Designing a minibinder against a LysR family regulator

The target is a LysR family transcriptional regulator from Enterobacteriaceae, and the sequence used may represent only one domain.

Target sequence: MELRQLRYFVRIIETGSMGSAAQDLDIGVSALSQQMSRLENELAIRLLQRTSRGVTPTNAGLAFYSQAQLALRHADNAILAAREARLSGHVSVGMAPSTASILGILYPCHAGKLCRCPTACGGKLVR

The binder has 64 residues arranged in three helices.

Starting design: HPSEADIFREEAREAIREEKDERELKKLRLYFLEAYAEWAQAGDPRLARAGAEMFEEVNERLAQ

Structure prediction before any mutation:
């Protein structure tokens, strides 16, 4: 299993379309589809299903998506941590645990509008 | 009194119902996808389930 396959999978789910994801990733649709088949065969789990309007995740695919995002975020954070240690001459510890980085979650608000975390947004509407 | 998940589902269904523009429905789809993912990652299964349900409802609406 490769980080590239996770990036491809995440983009497919975000766009809901194999064609749109392939365009965004600058690869052929056939190559993207083949990589997803290889990933699914390696896991022995179907992650994607075709619909009339494109592609949606299976239940396993949706669960995989949430963890794939974390894996990619941790890979990016490892690079950032190495760069910060080189610039500062010491390791920055505990600055951004992944659970503390959930500040972008939008929570239900009154008046039928969704907003960011209730305690963080202070009742502000984010549209 | 309603749970956070109940409040979220109620507001989300209203947002889906009110939105007529396919482009705006696709933005809601992404919003619910990300809500699911972040709540699942935070270990909140009730909110994560609500996020997944609303993501599915938007996908069903878009398929019409």
């Amino acid at each position: 299993m490769e980080l590239r396959q996770l990036r491809y999978f995440v983009r497919i789910i975000e766009t809901g379309s194999m064609g749109s994801a392939a365009q965004d990733l600058d690869i052929g649709v056939s190559a993207l589809s083949q990589q997803m088949s290889r990933l699914e065969n390696e896991l022995a789990i179907r992650l994607l299903q075709r619909t009339s309007r494109g592609v949606t995740p299976t239940n396993a695919g949706l669960a995989f998506y949430s963890q794939a995002q974390l894996a990619l975020r941790h890979a990016d954070n490892a690079i950032l941590a190495a760069r910060e240690a080189r610039l500062s001459g010491h390791v920055s510890v505990g600055m951004a645990p992944s659970t503390a980085s959930i500040l972008g979650i939008l929570y239900p608000c009154h008046a039928g509008k969704l907003c960011r975390c209730p305690t963080a947004c202070g009742g502000k509407l984010v549209r | 009194h309603p749970s956070e998940a109940d409040i979220f589902r109620e507001e989300a269904r209203e947002a889906i119902r009110e939105e007529k523009d396919e482009r705006e429905l696709k933005k809601l789809r992404l919003y619910f996808l990300e809500a699911y993912a972040e709540w699942a990652q935070a270990g909140d299964p009730r909110l994560a389930r609500a996020g997944a349900e609303m993501f599915e409802e938007v996908n069903e609406r878009l398929a019409q």

The site on the target includes helical residues around Glu14 and from Leu62 to Arg73, a loop and strand from Arg53 to Pro57, and a stretch around Leu106. The binder's second helix makes most of the contacts. All structures and binding effects here are predictions, as none of these binders has been made or assayed.

Each variant is compared with the parent, the best design up to that point. Mutations are always in the binder, and target residues are identified as such.

Variant 1. Y31F, L33I and E34R together give a predicted gain. Glu34 hydrogen-bonds to target Tyr65 and Gln69 but lies near the like-charged target Glu14, whereas Arg34 forms a salt bridge with that glutamate. Phe31 gives up a hydrogen bond to the backbone of target Leu106 while still packing there, and Ile33 stays against target Ile13 and Tyr65. The pose shifts, and Glu38 pairs with target Arg73. Turning repulsion into attraction is a plausible explanation, although no mutation is isolated. This variant becomes the parent.

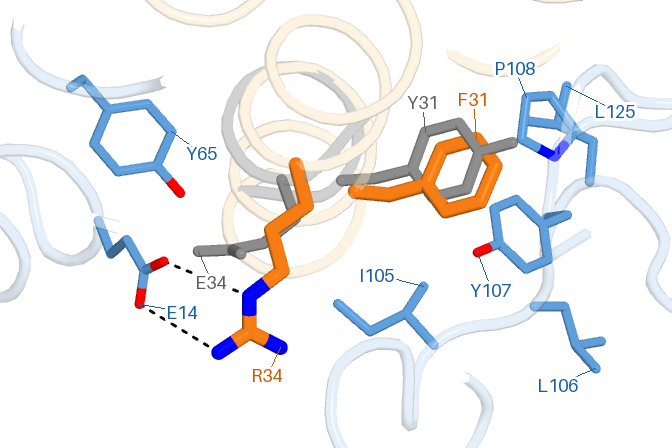
Y31F and E34R near target Glu14, Tyr65 and Leu106, with old side chains gray, new ones orange and target residues blue. In every panel, a dashed line is a polar contact in that particular model; the discussion ignores those that don't recur across predictions.

Variant 2. E4Q leaves the prediction essentially unchanged. In the first helix, Glu4 only grazes target Leu114, and Gln4 only grazes target Gly123. Its charge seems to matter little, and the parent stays.

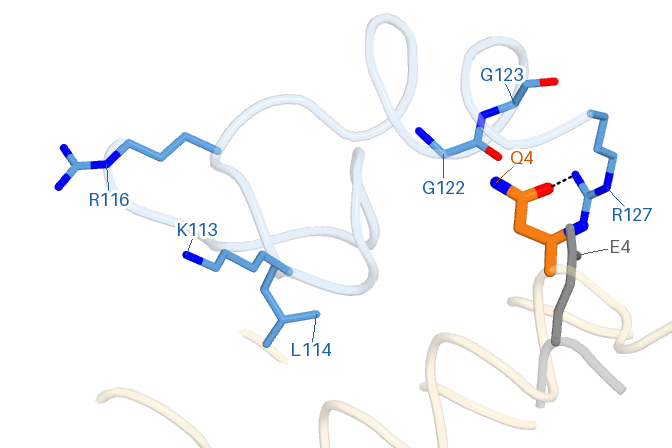
E4Q with target Leu114 and Gly123.

Variant 3. With I7V, E11D and A40I, the design comes out level in the prediction. Position 7 loses a marginal contact, Asp11 settles against target Lys124 and Leu125, and Ile40 packs against target Ser66, which Ala40 scarcely reaches. Tyr36, however, leaves target Tyr65. These changes may offset one another, and none is kept.

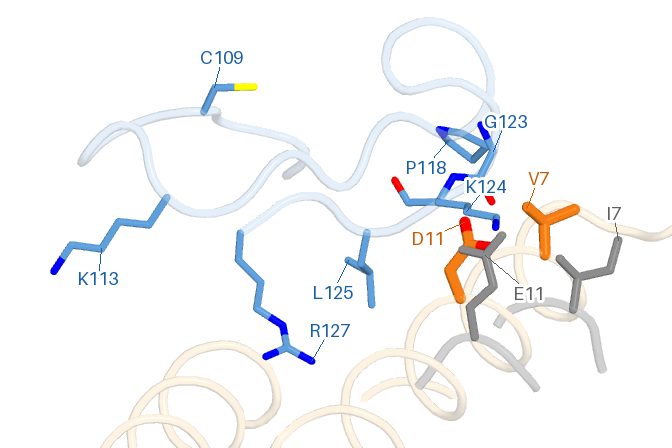
E11D and I7V with target Lys124 and Leu125.

Variant 4. Combining E11D, L30E and F55W brings a predicted loss. Asp11 and Glu30 form salt bridges with target Arg116 and Arg11, respectively, and Trp55 rests on target Pro57 as Phe55 does. But replacing Leu30 with glutamate puts a negative charge beside target Glu14, and Ile33 slips off target Ile13. Those costs may outweigh the new ion pairs.

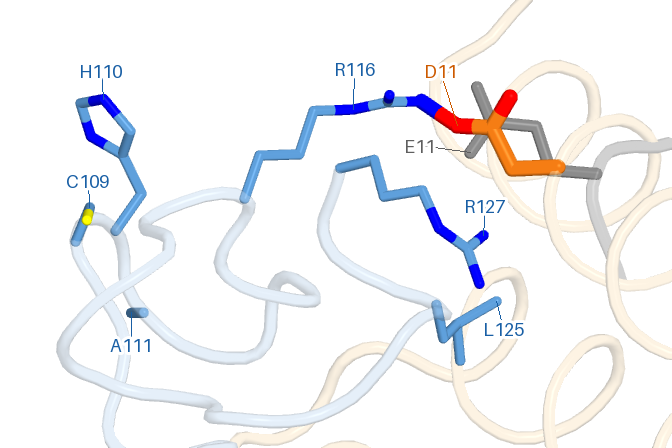
E11D with target Ala111 and Arg116.

Variant 5. L30F alone comes out behind in the prediction. Both side chains pack against target Glu14, but with phenylalanine the pose shifts and Arg34 loses its salt bridge to that residue. Positions 30 and 34 are one helical turn apart, so the ring probably crowds the ion pair.

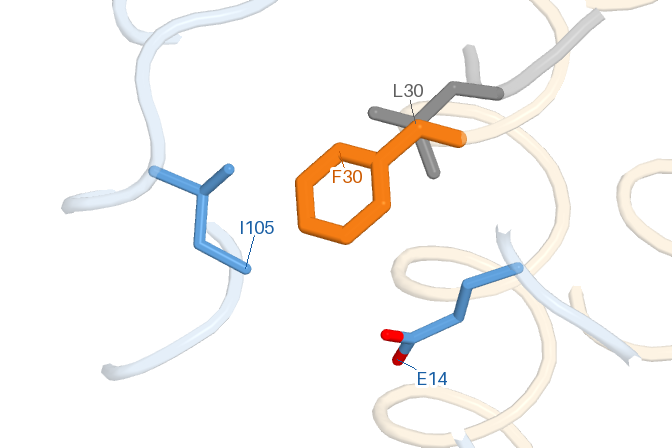
L30F beside target Glu14 and Ile105.

Variant 6. E4L, A15Y and E38L produce a predicted loss. Glu4 and Ala15 have only slight contacts to give up, but Glu38 supplies the salt bridge to target Arg73, which leucine cannot form. None of the new side chains holds a steady contact, and Gln41 loses its hydrogen bond to target Gln69. The missing ion pair is a likely contributor.

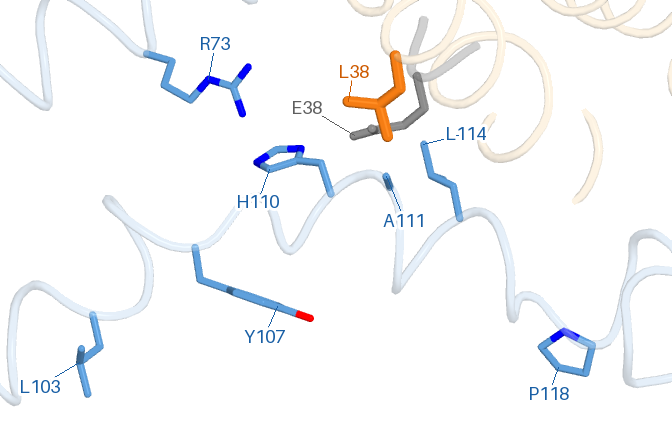
E38L with target Arg73.

Variant 7. F31L, R34Y and D44E fall far behind in the prediction. Tyr34 packs against target Glu14 but lacks the charge to replace arginine's salt bridge. Leu31 keeps target Ile105 and Leu106 while losing target Leu125, and loop position 44 has no stable contact either way. The second-helix mutations are therefore the likelier causes.

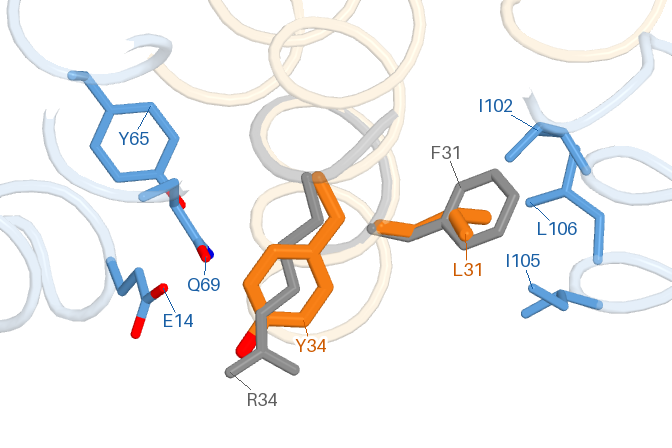
F31L and R34Y near target Glu14, Ile105 and Leu106, with the old binder superimposed on the new pose.

Variant 8. A predicted loss follows A15E, R34Y and A63G. Glu15 gains a salt bridge to target Arg116, but Tyr34 again trades the ion pair with target Glu14 for packing. Gly63 loses alanine's contact with target Arg53, and Tyr36 loses its hydrogen bond to the backbone of target Leu62. Both Tyr34 variants thus do poorly, suggesting that packing is no substitute for charge here, though each carries other mutations.

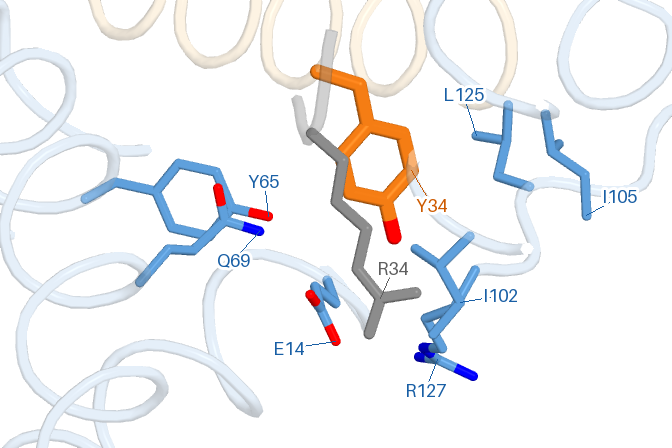
R34Y with target Glu14, Tyr65 and Leu125.

Variant 9. A12S, L30V and E60D come out ahead in the prediction. Glu60 has no steady contact, whereas the shorter Asp60 forms a salt bridge with target Arg53. Val30 preserves the packing on target Glu14 with less bulk, and Ser12 just brushes target Leu114. In the shifted pose, Arg29 hydrogen-bonds to the backbone of target Glu14, and the Ala37 backbone to target Ser66. The new ion pair and a closer fit may both help. All three mutations pass into the new parent.

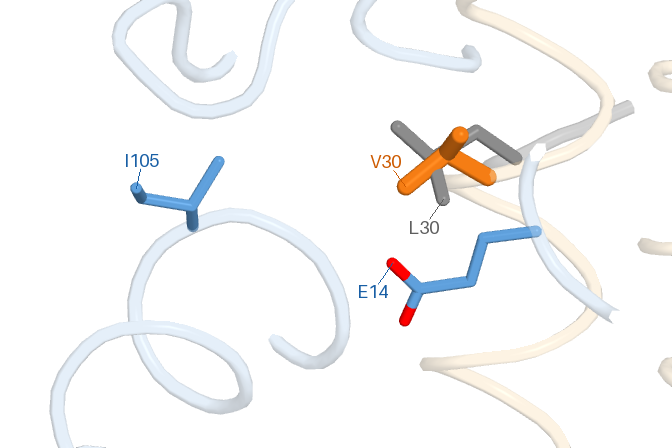
L30V beside target Glu14 and Ile105.

Variant 10. E4L, A37Q and Q41H cause a large predicted loss. In the parent, Glu4 now hydrogen-bonds to target Tyr107, Ala37 lies against target Tyr65 and Ser66, and Gln41 hydrogen-bonds to target Arg73 and the backbone of target Ser66. The variant cannot be placed reliably on the target, so its contacts are unknown. Glutamine may be too large at 37, or the lost polar side chains may be responsible.

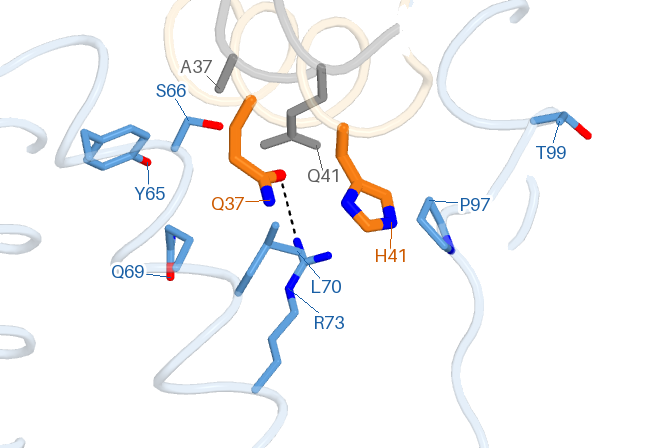
A37Q and Q41H with target Tyr65, Ser66 and Arg73.

Variant 11. On its own, A52D comes out behind in the prediction. Ala52, in the third helix, is barely within reach of target Leu62, while Asp52 packs against it. The added contact presses a charge onto a nonpolar side chain, which is probably unfavorable.

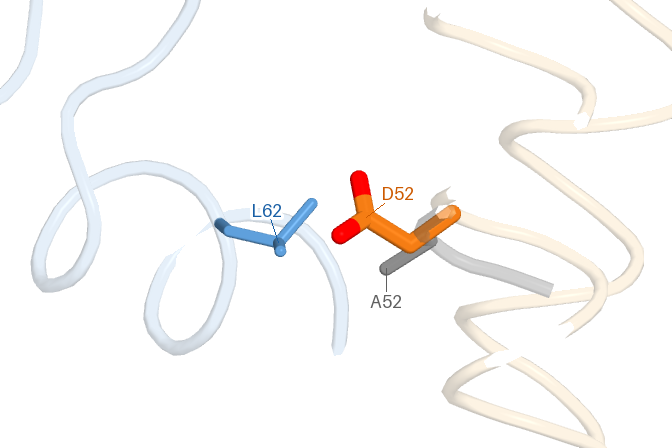
A52D beside target Leu62.

Variant 12. For S12K, E19D and N59W, the result is a large predicted loss. In the parent, Ser12 is peripheral, Glu19 pairs with target Arg116, and Asn59 packs against target Arg53. No dependable pose emerges for the variant. Tryptophan might overfill its space, or the shorter aspartate might miss its partner, but the effects cannot be separated.

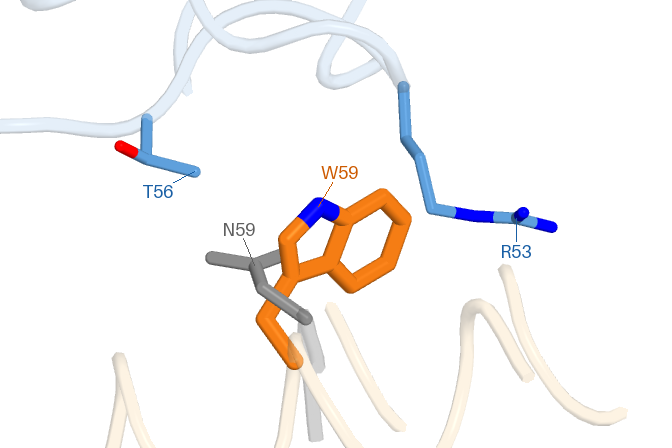
N59W with target Arg53 and Thr56.

Variant 13. E56I yields a predicted loss. Glu56 only skims target Arg53, and Ile56 has no lasting contact. The pose shifts, costing the hydrogen bonds from Arg29 to target Glu14 and from Ala37 to target Ser66. The slight local contact hardly explains this, although glutamate may offer longer-range attraction to the arginine.

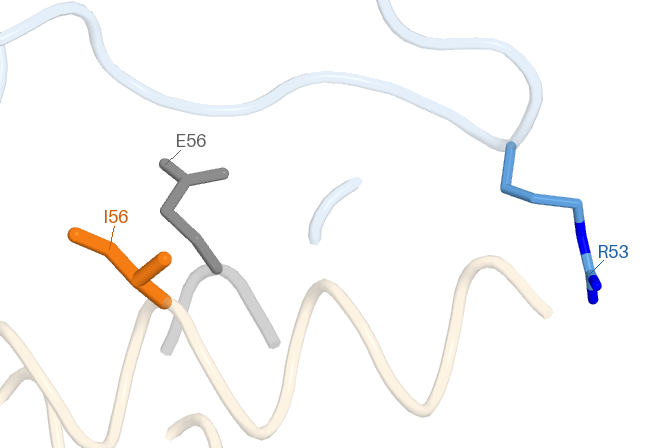
E56I near target Arg53.

Variant 14. E18L, F32L and A37S leave the design far behind in the prediction. Position 18 remains without a steady contact, and Leu32 loses the packing that Phe32 makes on target Leu114. Ser37 keeps alanine's packing and hydrogen-bonds to target Ser66 and Gln69. Burying a hydroxyl or removing the ring could be costly, but the contacts do not account for so large a loss.

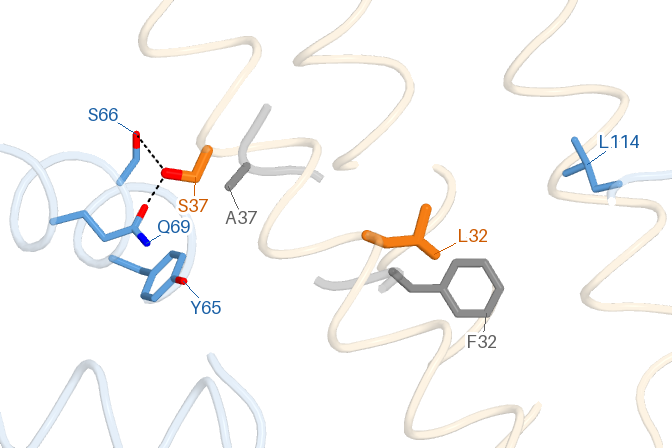
A37S and F32L with target Tyr65, Ser66, Gln69 and Leu114.

Variant 15. The single mutation N59L delivers a predicted gain. Asn59 packs against target Arg53, while Leu59 reaches target Thr56 as well. A medium-sized nonpolar side chain plausibly suits the arginine's aliphatic stem and the threonine's methyl group. This variant becomes the parent.

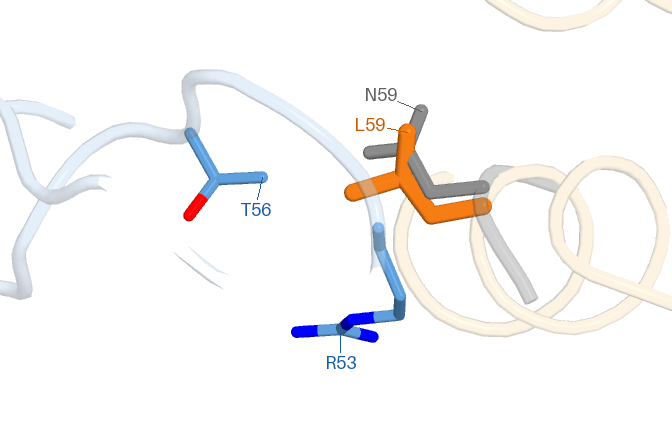
N59L with target Arg53 and Thr56.

Variant 16. L59A comes out behind in the prediction. Ala59 still touches target Arg53 but no longer reaches target Thr56. Asp60 picks up packing on the arginine, apparently without compensating. Leucine's benefit thus seems to depend on its size as well as its nonpolar character.

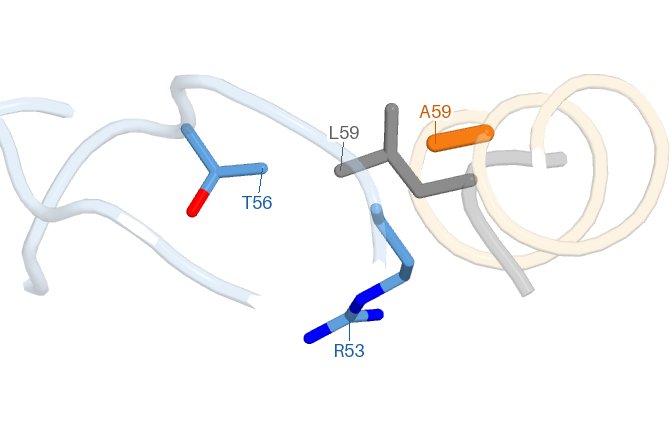
L59A with target Arg53 and Thr56.

The best design is variant 15, which carries A12S, L30V, Y31F, L33I, E34R, N59L and E60D. It comes out far ahead of the start in the prediction, with a confidently modelled interface.

Final design: HPSEADIFREESREAIREEKDERELKKLRVFFIRAYAEWAQAGDPRLARAGAEMFEEVLDRLAQ

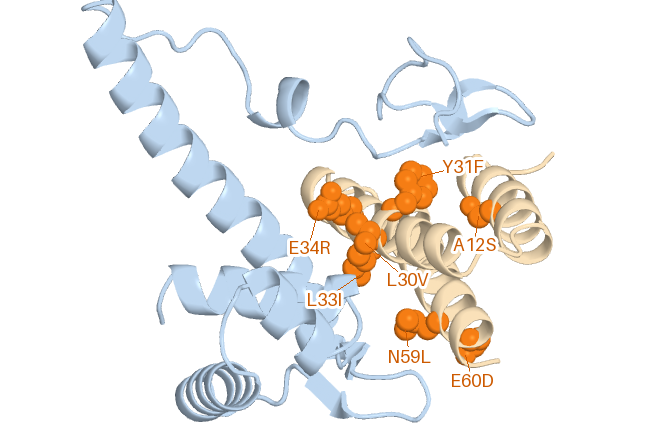
The final complex, with the target pale blue, the binder pale orange and side chains that differ from the start as orange spheres.

Against this target, the predictions favor a second helix that combines complementary charges with close packing. They prefer arginine at 34 for target Glu14, glutamate at 38 for target Arg73, and a compact nonpolar residue at 30. Phe31 covers target Ile105 and Leu106, while Ile33, Tyr36 and the small Ala37 pack around target Ile13, Leu62, Tyr65 and Ser66. Arg29 and Gln41 add hydrogen bonds to the target backbone. On the third helix, the predictions favor leucine at 59 against target Arg53 and Thr56, with acidic residues at 56 and 60 pairing with that arginine and Phe55 resting on target Pro57.

The single mutations argue against a bulky ring at 30, aspartate at 52, isoleucine at 56 and alanine at 59. Less directly, the combined variants caution against negative charge beside target Glu14, removing the charges at 34 and 38, or enlarging Ala37. New salt bridges from the first helix do not rescue designs that disturb this central interface.